# Side-chain swaps in a minibinder against CRISPR-associated endoribonuclease Cas2 2

Target sequence: MVRLVITYDIRKDKIRNKLFRLLERYGAWKQYSVFELEINPVHKVELFHSIADLIEDTDRVRIYDLCERCQGKITELGEVSPDKMQVVI

Starting minibinder: GDEEEEEEGKELLKEAIEELIETGDLDKAVIRFGREAKKKKFSKKVKKLFLEKFIVLLIASEEDYDELLEAVRNDGLDEFMKLAEKFRS

Predicted structure:
Amino acid sequence: MVRLVITYDIRKDKIRNKLFRLLERYGAWKQYSVFELEINPVHKVELFHSIADLIEDTDRVRIYDLCERCQGKITELGEVSPDKMQVVI
Amino acid sequence: GDEEEEEEGKELLKEAIEELIETGDLDKAVIRFGREAKKKKFSKKVKKLFLEKFIVLLIASEEDYDELLEAVRNDGLDEFMKLAEKFRS
């Protein structure tokens, strides 16, 4: 499993909404334009291809591969972000 | 049609695999292919066909991976495509 933080700045609302729905399938919305995902390597390849296919040249997407050590150091201030539903376990 | 797109896709796939060989970064190769396929307006069927080749590279044993890359370097994309389909099954 790989943990990712994905942030984005998408110009067109339609594309932004499509990206939001795509990322929801893989992980948890944390705040405006920020998702955290936990996915296997095959789903990661599929996701990267889907993102590349969806966005326009003027859009921005940044993806951070979050190592296990760094996962334990995430700090939240203010309202606590939601977690992904754990219905599969 | 799809046959013309498949021939163009082979050229794009070759370029993406050459980047993979140079950098060792499968994610960048997947993204490069996805961006170029979007610009060429490939059908979903053709995009899926080539995405499957990246998945074969991801899951291949060390021996099969080396054979796939050797095919691109020495024998050409047609041989790569045959080997990738063989390794898929």
């Amino acid at each position: 499993m790989v943990r990712l933080v994905i942030t984005y700045d998408i110009r067109k609302d339609k594309i932004r909404n499509k990206l939001f729905r795509l990322l929801e399938r893989y992980g948890a919305w944390k705040q405006y334009s920020v998702f955290e995902l936990e996915i296997n390597p095959v789903h990661k390849v599929e996701l990267f291809h889907s993102i590349a296919d969806l966005i326009e040249d003027t859009d921005r997407v940044r993806i951070y591969d979050l190592c296990e050590r760094c996962q334990g150091k995430i700090t939240e201030l203010g309202e606590v972000s939601p977690d992904k539903m754990q219905v599969v376990i | 049609g799809d046959e013309e797109e498949e021939e163009e896709g082979k050229e794009l796939l070759k370029e993406a695999i050459e980047e993979l060989i140079e950098t060792g970064d499968l994610d960048k190769a997947v993204i490069r292919f996805g961006r170029e396929a979007k610009k060429k307006k490939f059908s979903k069927k053709v995009k899926k066909l080539f995405l499957e080749k990246f998945i074969v590279l991801l899951i291949a044993s060390e021996e099969d991976y080396d054979e796939l890359l050797e095919a691109v370097r020495n024998d050409g994309l047609d041989e790569f495509m045959k080997l990738a389909e063989k390794f898929r099954s």

All structures and binding effects described here came from computation, not from experiment.

## Round 1: I17->M

I17->M came out behind the starting design, which served as the template, in the prediction. Neither side chain at this position in the binder's first helix kept steady contact with the target. Elsewhere, binder K47 stopped packing against target D53. The effect may have been indirect, but the contacts did not show how it arose.

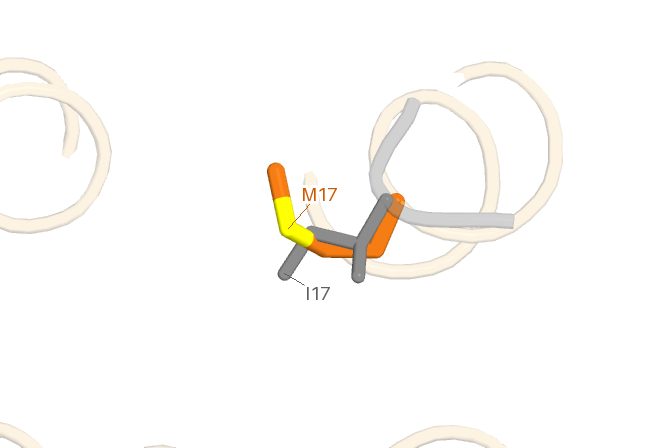
I17->M, with no target residue near enough to draw; close-ups show the old side chain in gray, the new in orange and any target residues in blue. Only one of the repeated predictions is pictured each time, with dashes for its possible hydrogen bonds; the text goes by what most predictions agree on, which may be fewer bonds.

## Round 2: I31->M

With I31->M, the design fell behind in the prediction. Binder I31, in the second helix, had rested against the ring of target F48, whereas the methionine variant could not be placed on the target with confidence. Both side chains are hydrophobic, so shape may have mattered: isoleucine is compact and branched, methionine longer and more flexible.

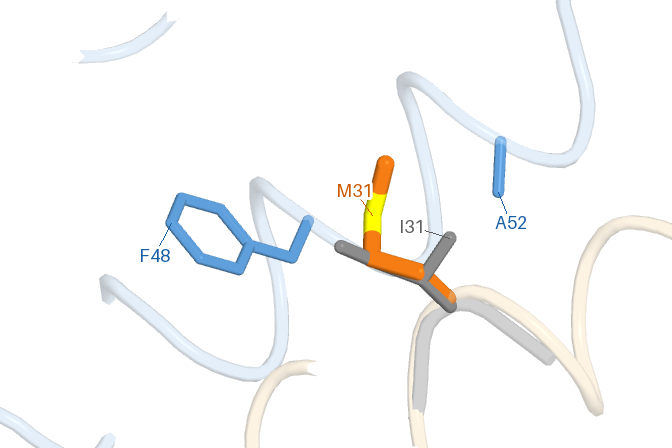
I31->M beside target F48 and A52.

## Round 3: D27->N

The prediction put D27->N far behind the template. Binder D27, in the second helix, had formed a salt bridge with target K44 and lain against target F48. No reliable binding arrangement emerged with asparagine. Because this swap preserves size while removing the negative charge, the pairing with the lysine was probably important.

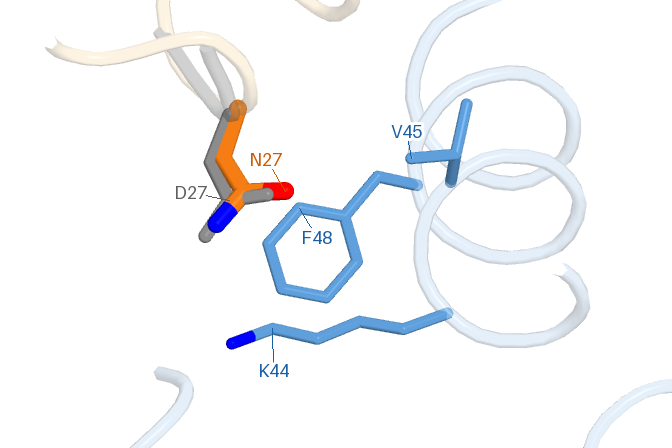
D27->N with target K44, V45 and F48.

## Round 4: L51->T

L51->T came out behind in the prediction. From the binder's third helix, L51 had leaned on target E46 and H49, and the threonine variant's position on the target was uncertain. Threonine is shorter, branches nearer the backbone and carries a hydroxyl group, and this round alone could not tell which difference was responsible.

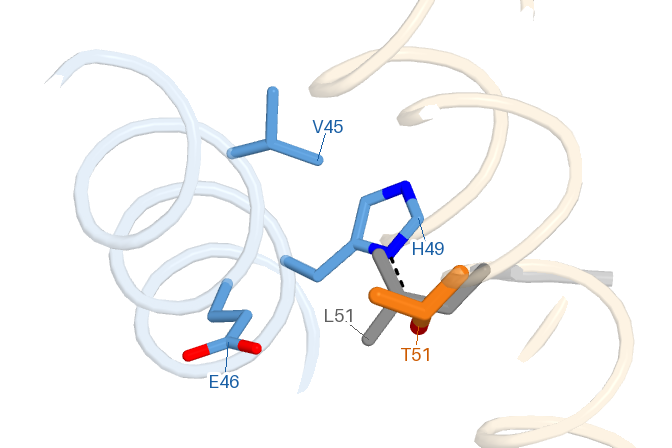
L51->T near target V45, E46 and H49.

## Round 5: K38->E

K38->E left the design far behind in the prediction. Binder K38, in the second helix, had lain along target D53 and donated a hydrogen bond to its backbone. The glutamate variant yielded no dependable model of the complex. A carboxylate cannot normally donate that bond, and it would probably be repelled by the aspartate.

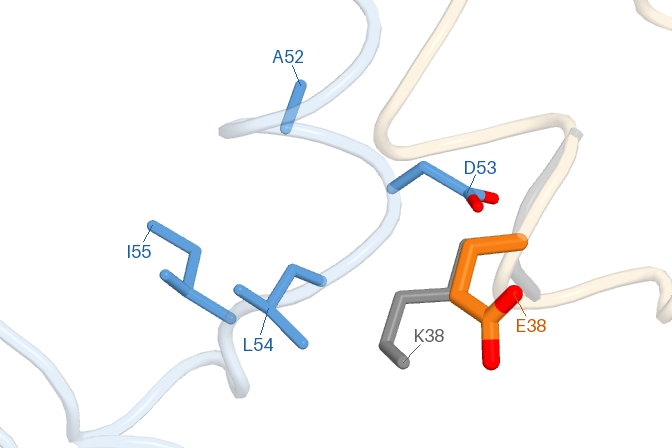
K38->E alongside target A52, D53, L54 and I55.

## Round 6: G34->R

For G34->R, the predicted result was far behind the template. Binder G34, in the second helix, had only grazed target H49, A52 and D53, and with arginine the binder was not confidently docked. Glycine probably allowed the helices to approach closely, leaving too little room for a long side chain. Sparse contact did not necessarily mean free space.

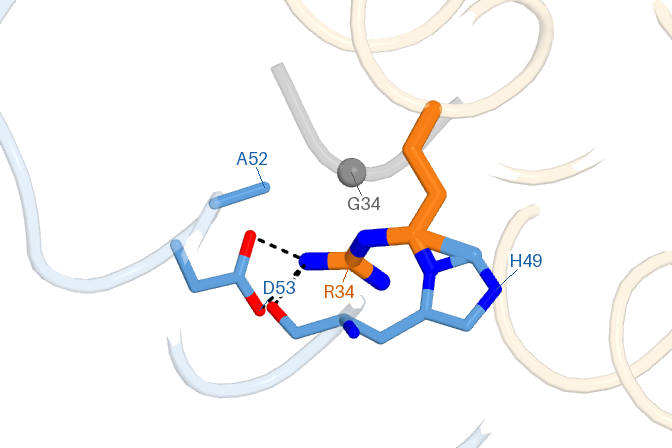
G34->R facing target H49, A52 and D53.

## Round 7: L51->V

L51->V came out ahead in the prediction and became the template. Binder V51 kept the leucine's contact with target H49 but no longer reached target E46, while binder I55 gained contact with target V45. The shorter side chain may have let the third helix settle more favorably. Valine has nearly the same shape as threonine, so the setback in round 4 probably reflected the polar hydroxyl rather than reduced size.

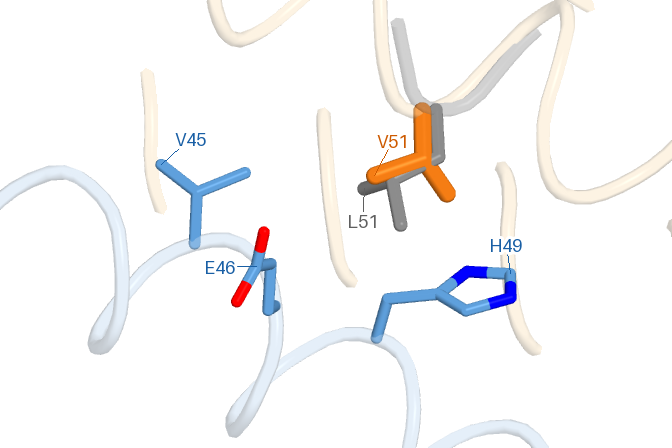
L51->V near target V45, E46 and H49.

## Round 8: K38->Q

K38->Q was about level with the template in the prediction and was not retained. Like lysine, binder Q38 lay against target D53 and hydrogen-bonded to its backbone, and it also bonded to the backbone of target L54 and I55. Binder K47 gained contact with target H49. These additions brought no net benefit. Taken with round 5, the result suggested that position 38 could do without a positive charge, provided it offered a hydrogen-bond donor and was not acidic.

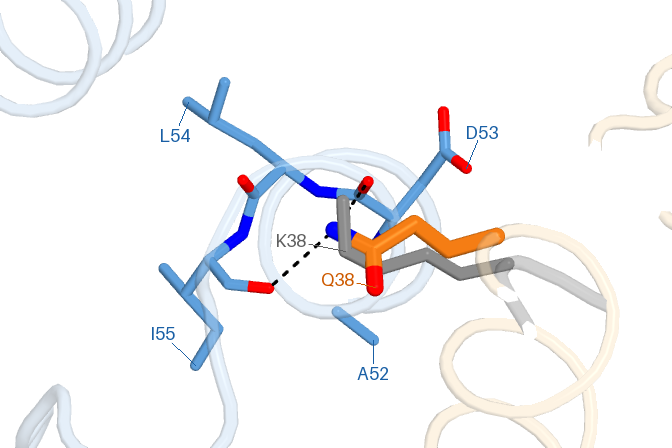
K38->Q alongside target A52, D53, L54 and I55.

## Round 9: R35->K

R35->K finished behind the template in the prediction. From the binder's second helix, R35 had rested on target A52 and I55, hydrogen-bonded to the backbone of both, and formed a salt bridge with target D57. Lysine merely brushed A52. Binder K38 now hydrogen-bonded to target D53 through its own backbone, losing its bond to that residue's backbone, and touched target L54, while binder K47 met target H49. Since the charge was conserved, arginine's reach and broad guanidinium group probably made the difference.

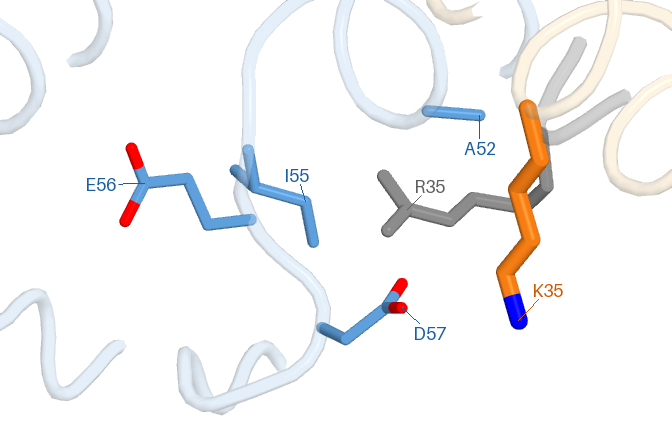
R35->K with target A52, I55, E56 and D57.

## Round 10: V30->I

The prediction placed V30->I behind the template. Valine and isoleucine both nestled against target V45, F48 and H49 from the binder's second helix, but binder I55 lost its contact with target E46. The extra carbon reached no new partner and may have crowded a site that valine already filled, nudging the neighboring helix.

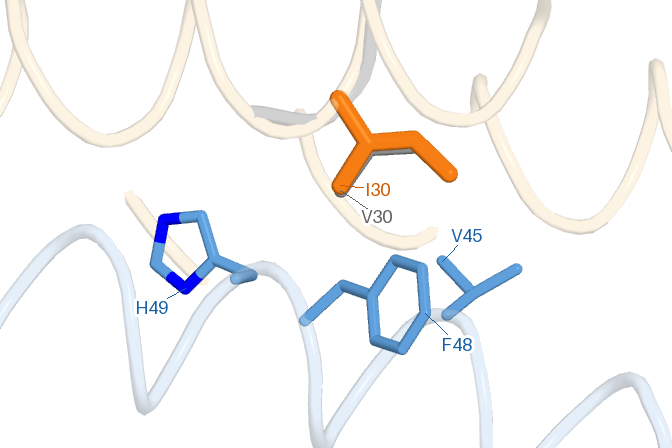
V30->I against target V45, F48 and H49.

## Round 11: I31->W

I31->W came out far behind in the prediction. In place of the contact between binder I31 and target F48, there was no trustworthy bound arrangement to inspect. The bulky indole probably did not fit. Together with the methionine result, this suggested that the site called for a compact shape as well as hydrophobicity.

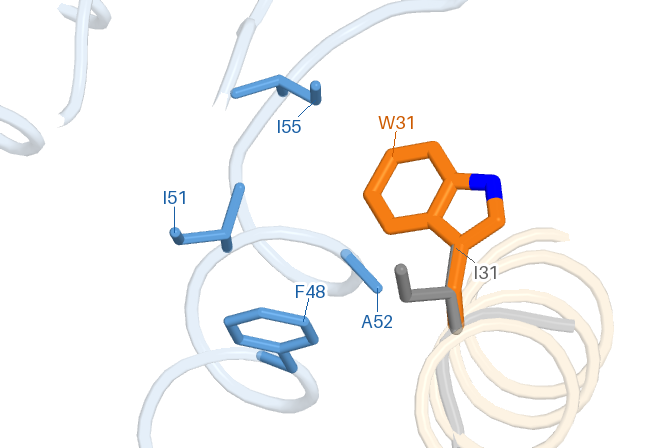
I31->W near target F48, I51, A52 and I55.

## Round 12: I55->K

I55->K moved the design ahead in the prediction and was carried forward with V51. Binder I55, in the third helix, had touched target V42, V45 and E46. Lysine kept the contacts with V42 and E46 and added a salt bridge to E46. Elsewhere, binder K38 gained contact with target I55, binder K47 with target H49, and binder L58 with target V45. Lysine probably suited this mixed surface because its hydrocarbon stem could cover the valine while its amine paired with the glutamate.

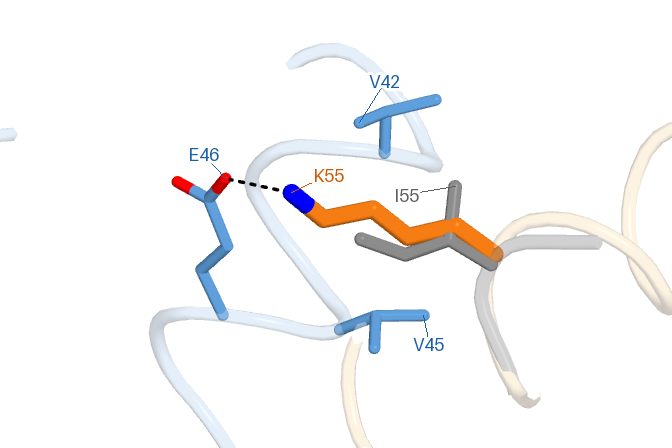
Binder I55->K with target V42, V45 and E46.

## Round 13: E7->A

E7->A made little difference in the prediction, and the template kept E7. Neither glutamate nor alanine at this position in the binder's first helix engaged the target consistently. Removing a charge outside the interface appeared to be tolerated.

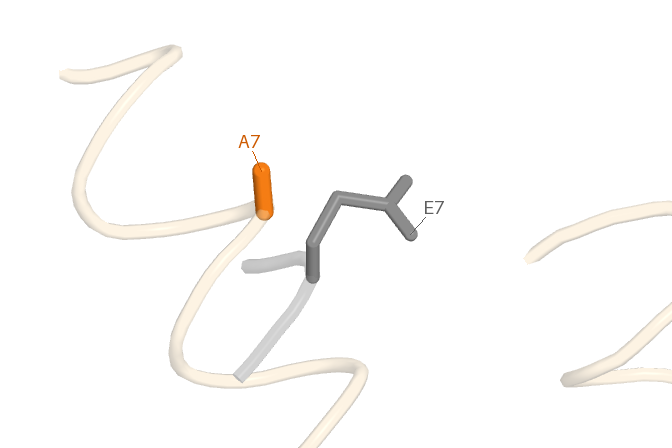
E7->A, with no target residue close enough to be shown.

## Round 14: L58->A

With L58->A, the design came out ahead in the prediction, and A58 joined V51 and K55 in the template. Binder L58, in the third helix, had covered target P41, V42 and V45, whereas alanine touched only P41. Binder K55 took over contact with V45, and binder K38 lost both a hydrogen bond to the backbone of target L54 and its contact with target I55. The lost contacts did not explain the gain, although reduced bulk may have let K55 and its helix sit more comfortably.

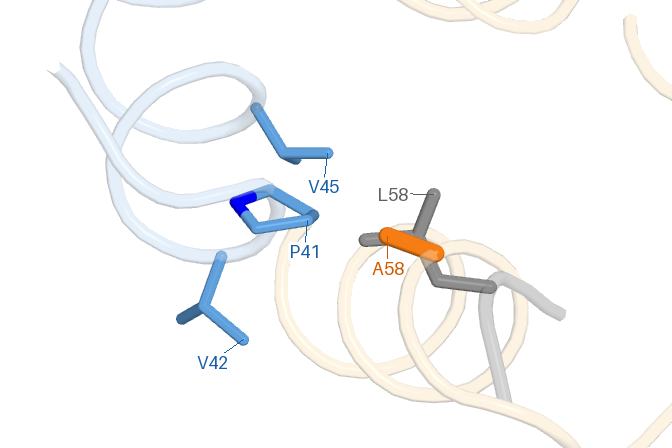
L58->A beside target P41, V42 and V45.

## Round 15: E18->Q

The prediction left E18->Q roughly even with the template, so it was not adopted. Binder position 18, in the first helix, had no persistent target partner before or after the swap. Unlike the acid-to-amide swap at position 27, this one broke no salt bridge to the target.

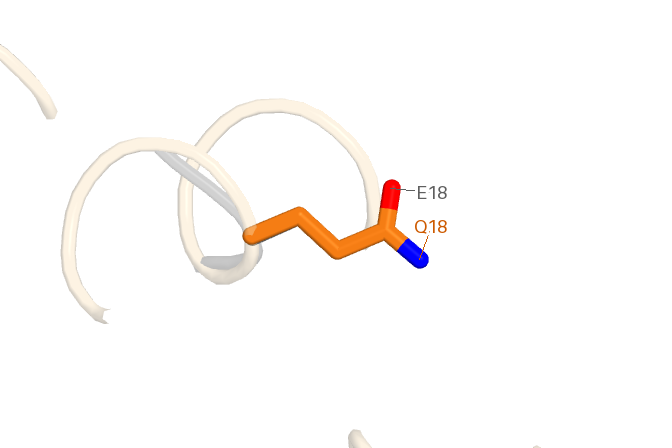
E18->Q, with no target residue within drawing range.

## Round 16: K47->E

K47->E came out behind in the prediction. Binder K47, in the third helix, had lain against target H49 and D53 and formed a salt bridge with D53. Glutamate still touched H49 but brought a negative charge close to the aspartate. The binder's own K44 formed a new salt bridge with target D53, which apparently did not make up for replacing an attraction with a repulsion.

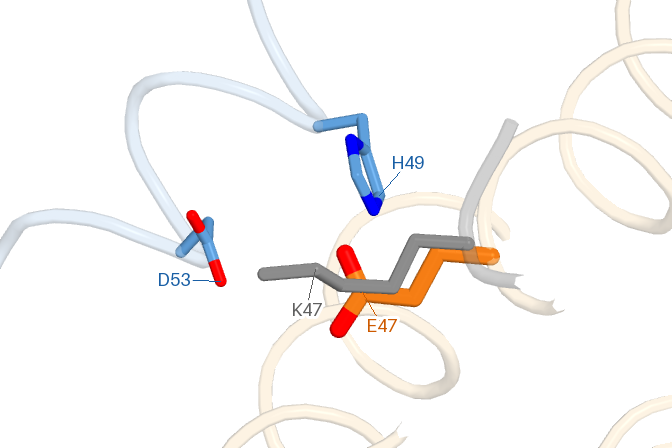
K47->E with target H49 and D53.

## Round 17: D75->G

D75->G stayed about level in the prediction, and the template was unchanged. This position in the binder's fourth helix made no lasting target contact with either residue. Glycine can destabilize a helix, but no such cost was evident in the outcome.

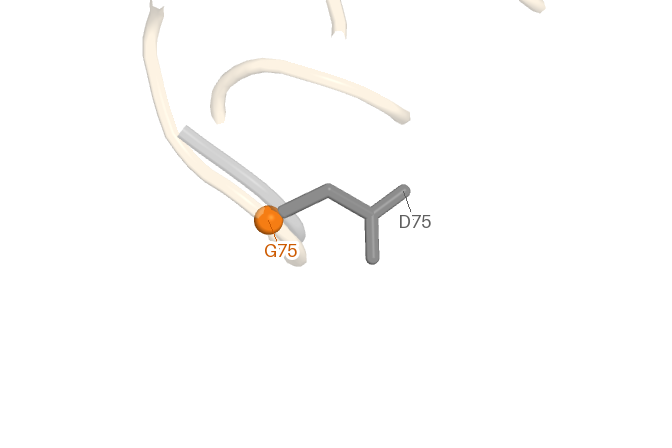
D75->G, with no target residue nearby to display.

## Final design

The best design carried L51->V/I55->K/L58->A, all in the third helix. It came out far ahead of the starting design in the prediction, and its interface was modelled with confidence.

Final sequence: GDEEEEEEGKELLKEAIEELIETGDLDKAVIRFGREAKKKKFSKKVKKLFVEKFKVLAIASEEDYDELLEAVRNDGLDEFMKLAEKFRS

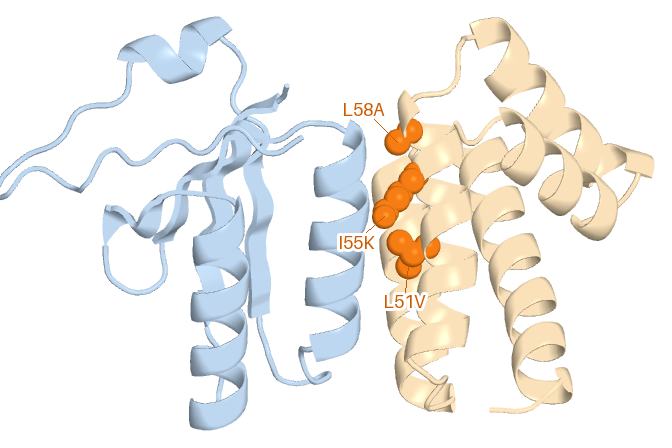
The whole final complex, with the target in pale blue, the binder in pale orange and the side chains that differ from the start as orange spheres.

## What the predictions favored against this target

The modelled site was a largely helical stretch of the target around P41 to D53, engaged by the binder's second and third helices. At its center, the predictions favored compact hydrophobic side chains on the binder: V30 against target V45, F48 and H49, I31 against target F48, and V51 against target H49. They also favored glycine over arginine at binder position 34, where space appeared tight, and alanine over leucine at binder position 58, beside target P41.

Around this center, the predictions favored complementary charges, with binder D27 opposite target K44, binder K47 opposite target D53 and binder K55 opposite target E46. Binder position 38 accepted lysine or glutamine, both able to donate a hydrogen bond to the target backbone at D53. Arginine was preferred to lysine at binder position 35, although in the final model it retained only its contact with target A52, so the importance of its earlier polar bonds remained uncertain.

The predictions argued against longer or bulkier side chains at binder positions 30, 31 and 34, a hydroxyl at 51, loss of the charge at 27, and acidic residues at 38 or 47, near target D53. Swaps outside the interface offered no gain, and I17->M carried a cost. Overall, predicted binding appeared to depend more on close fit and matched charges than on simply adding contacts.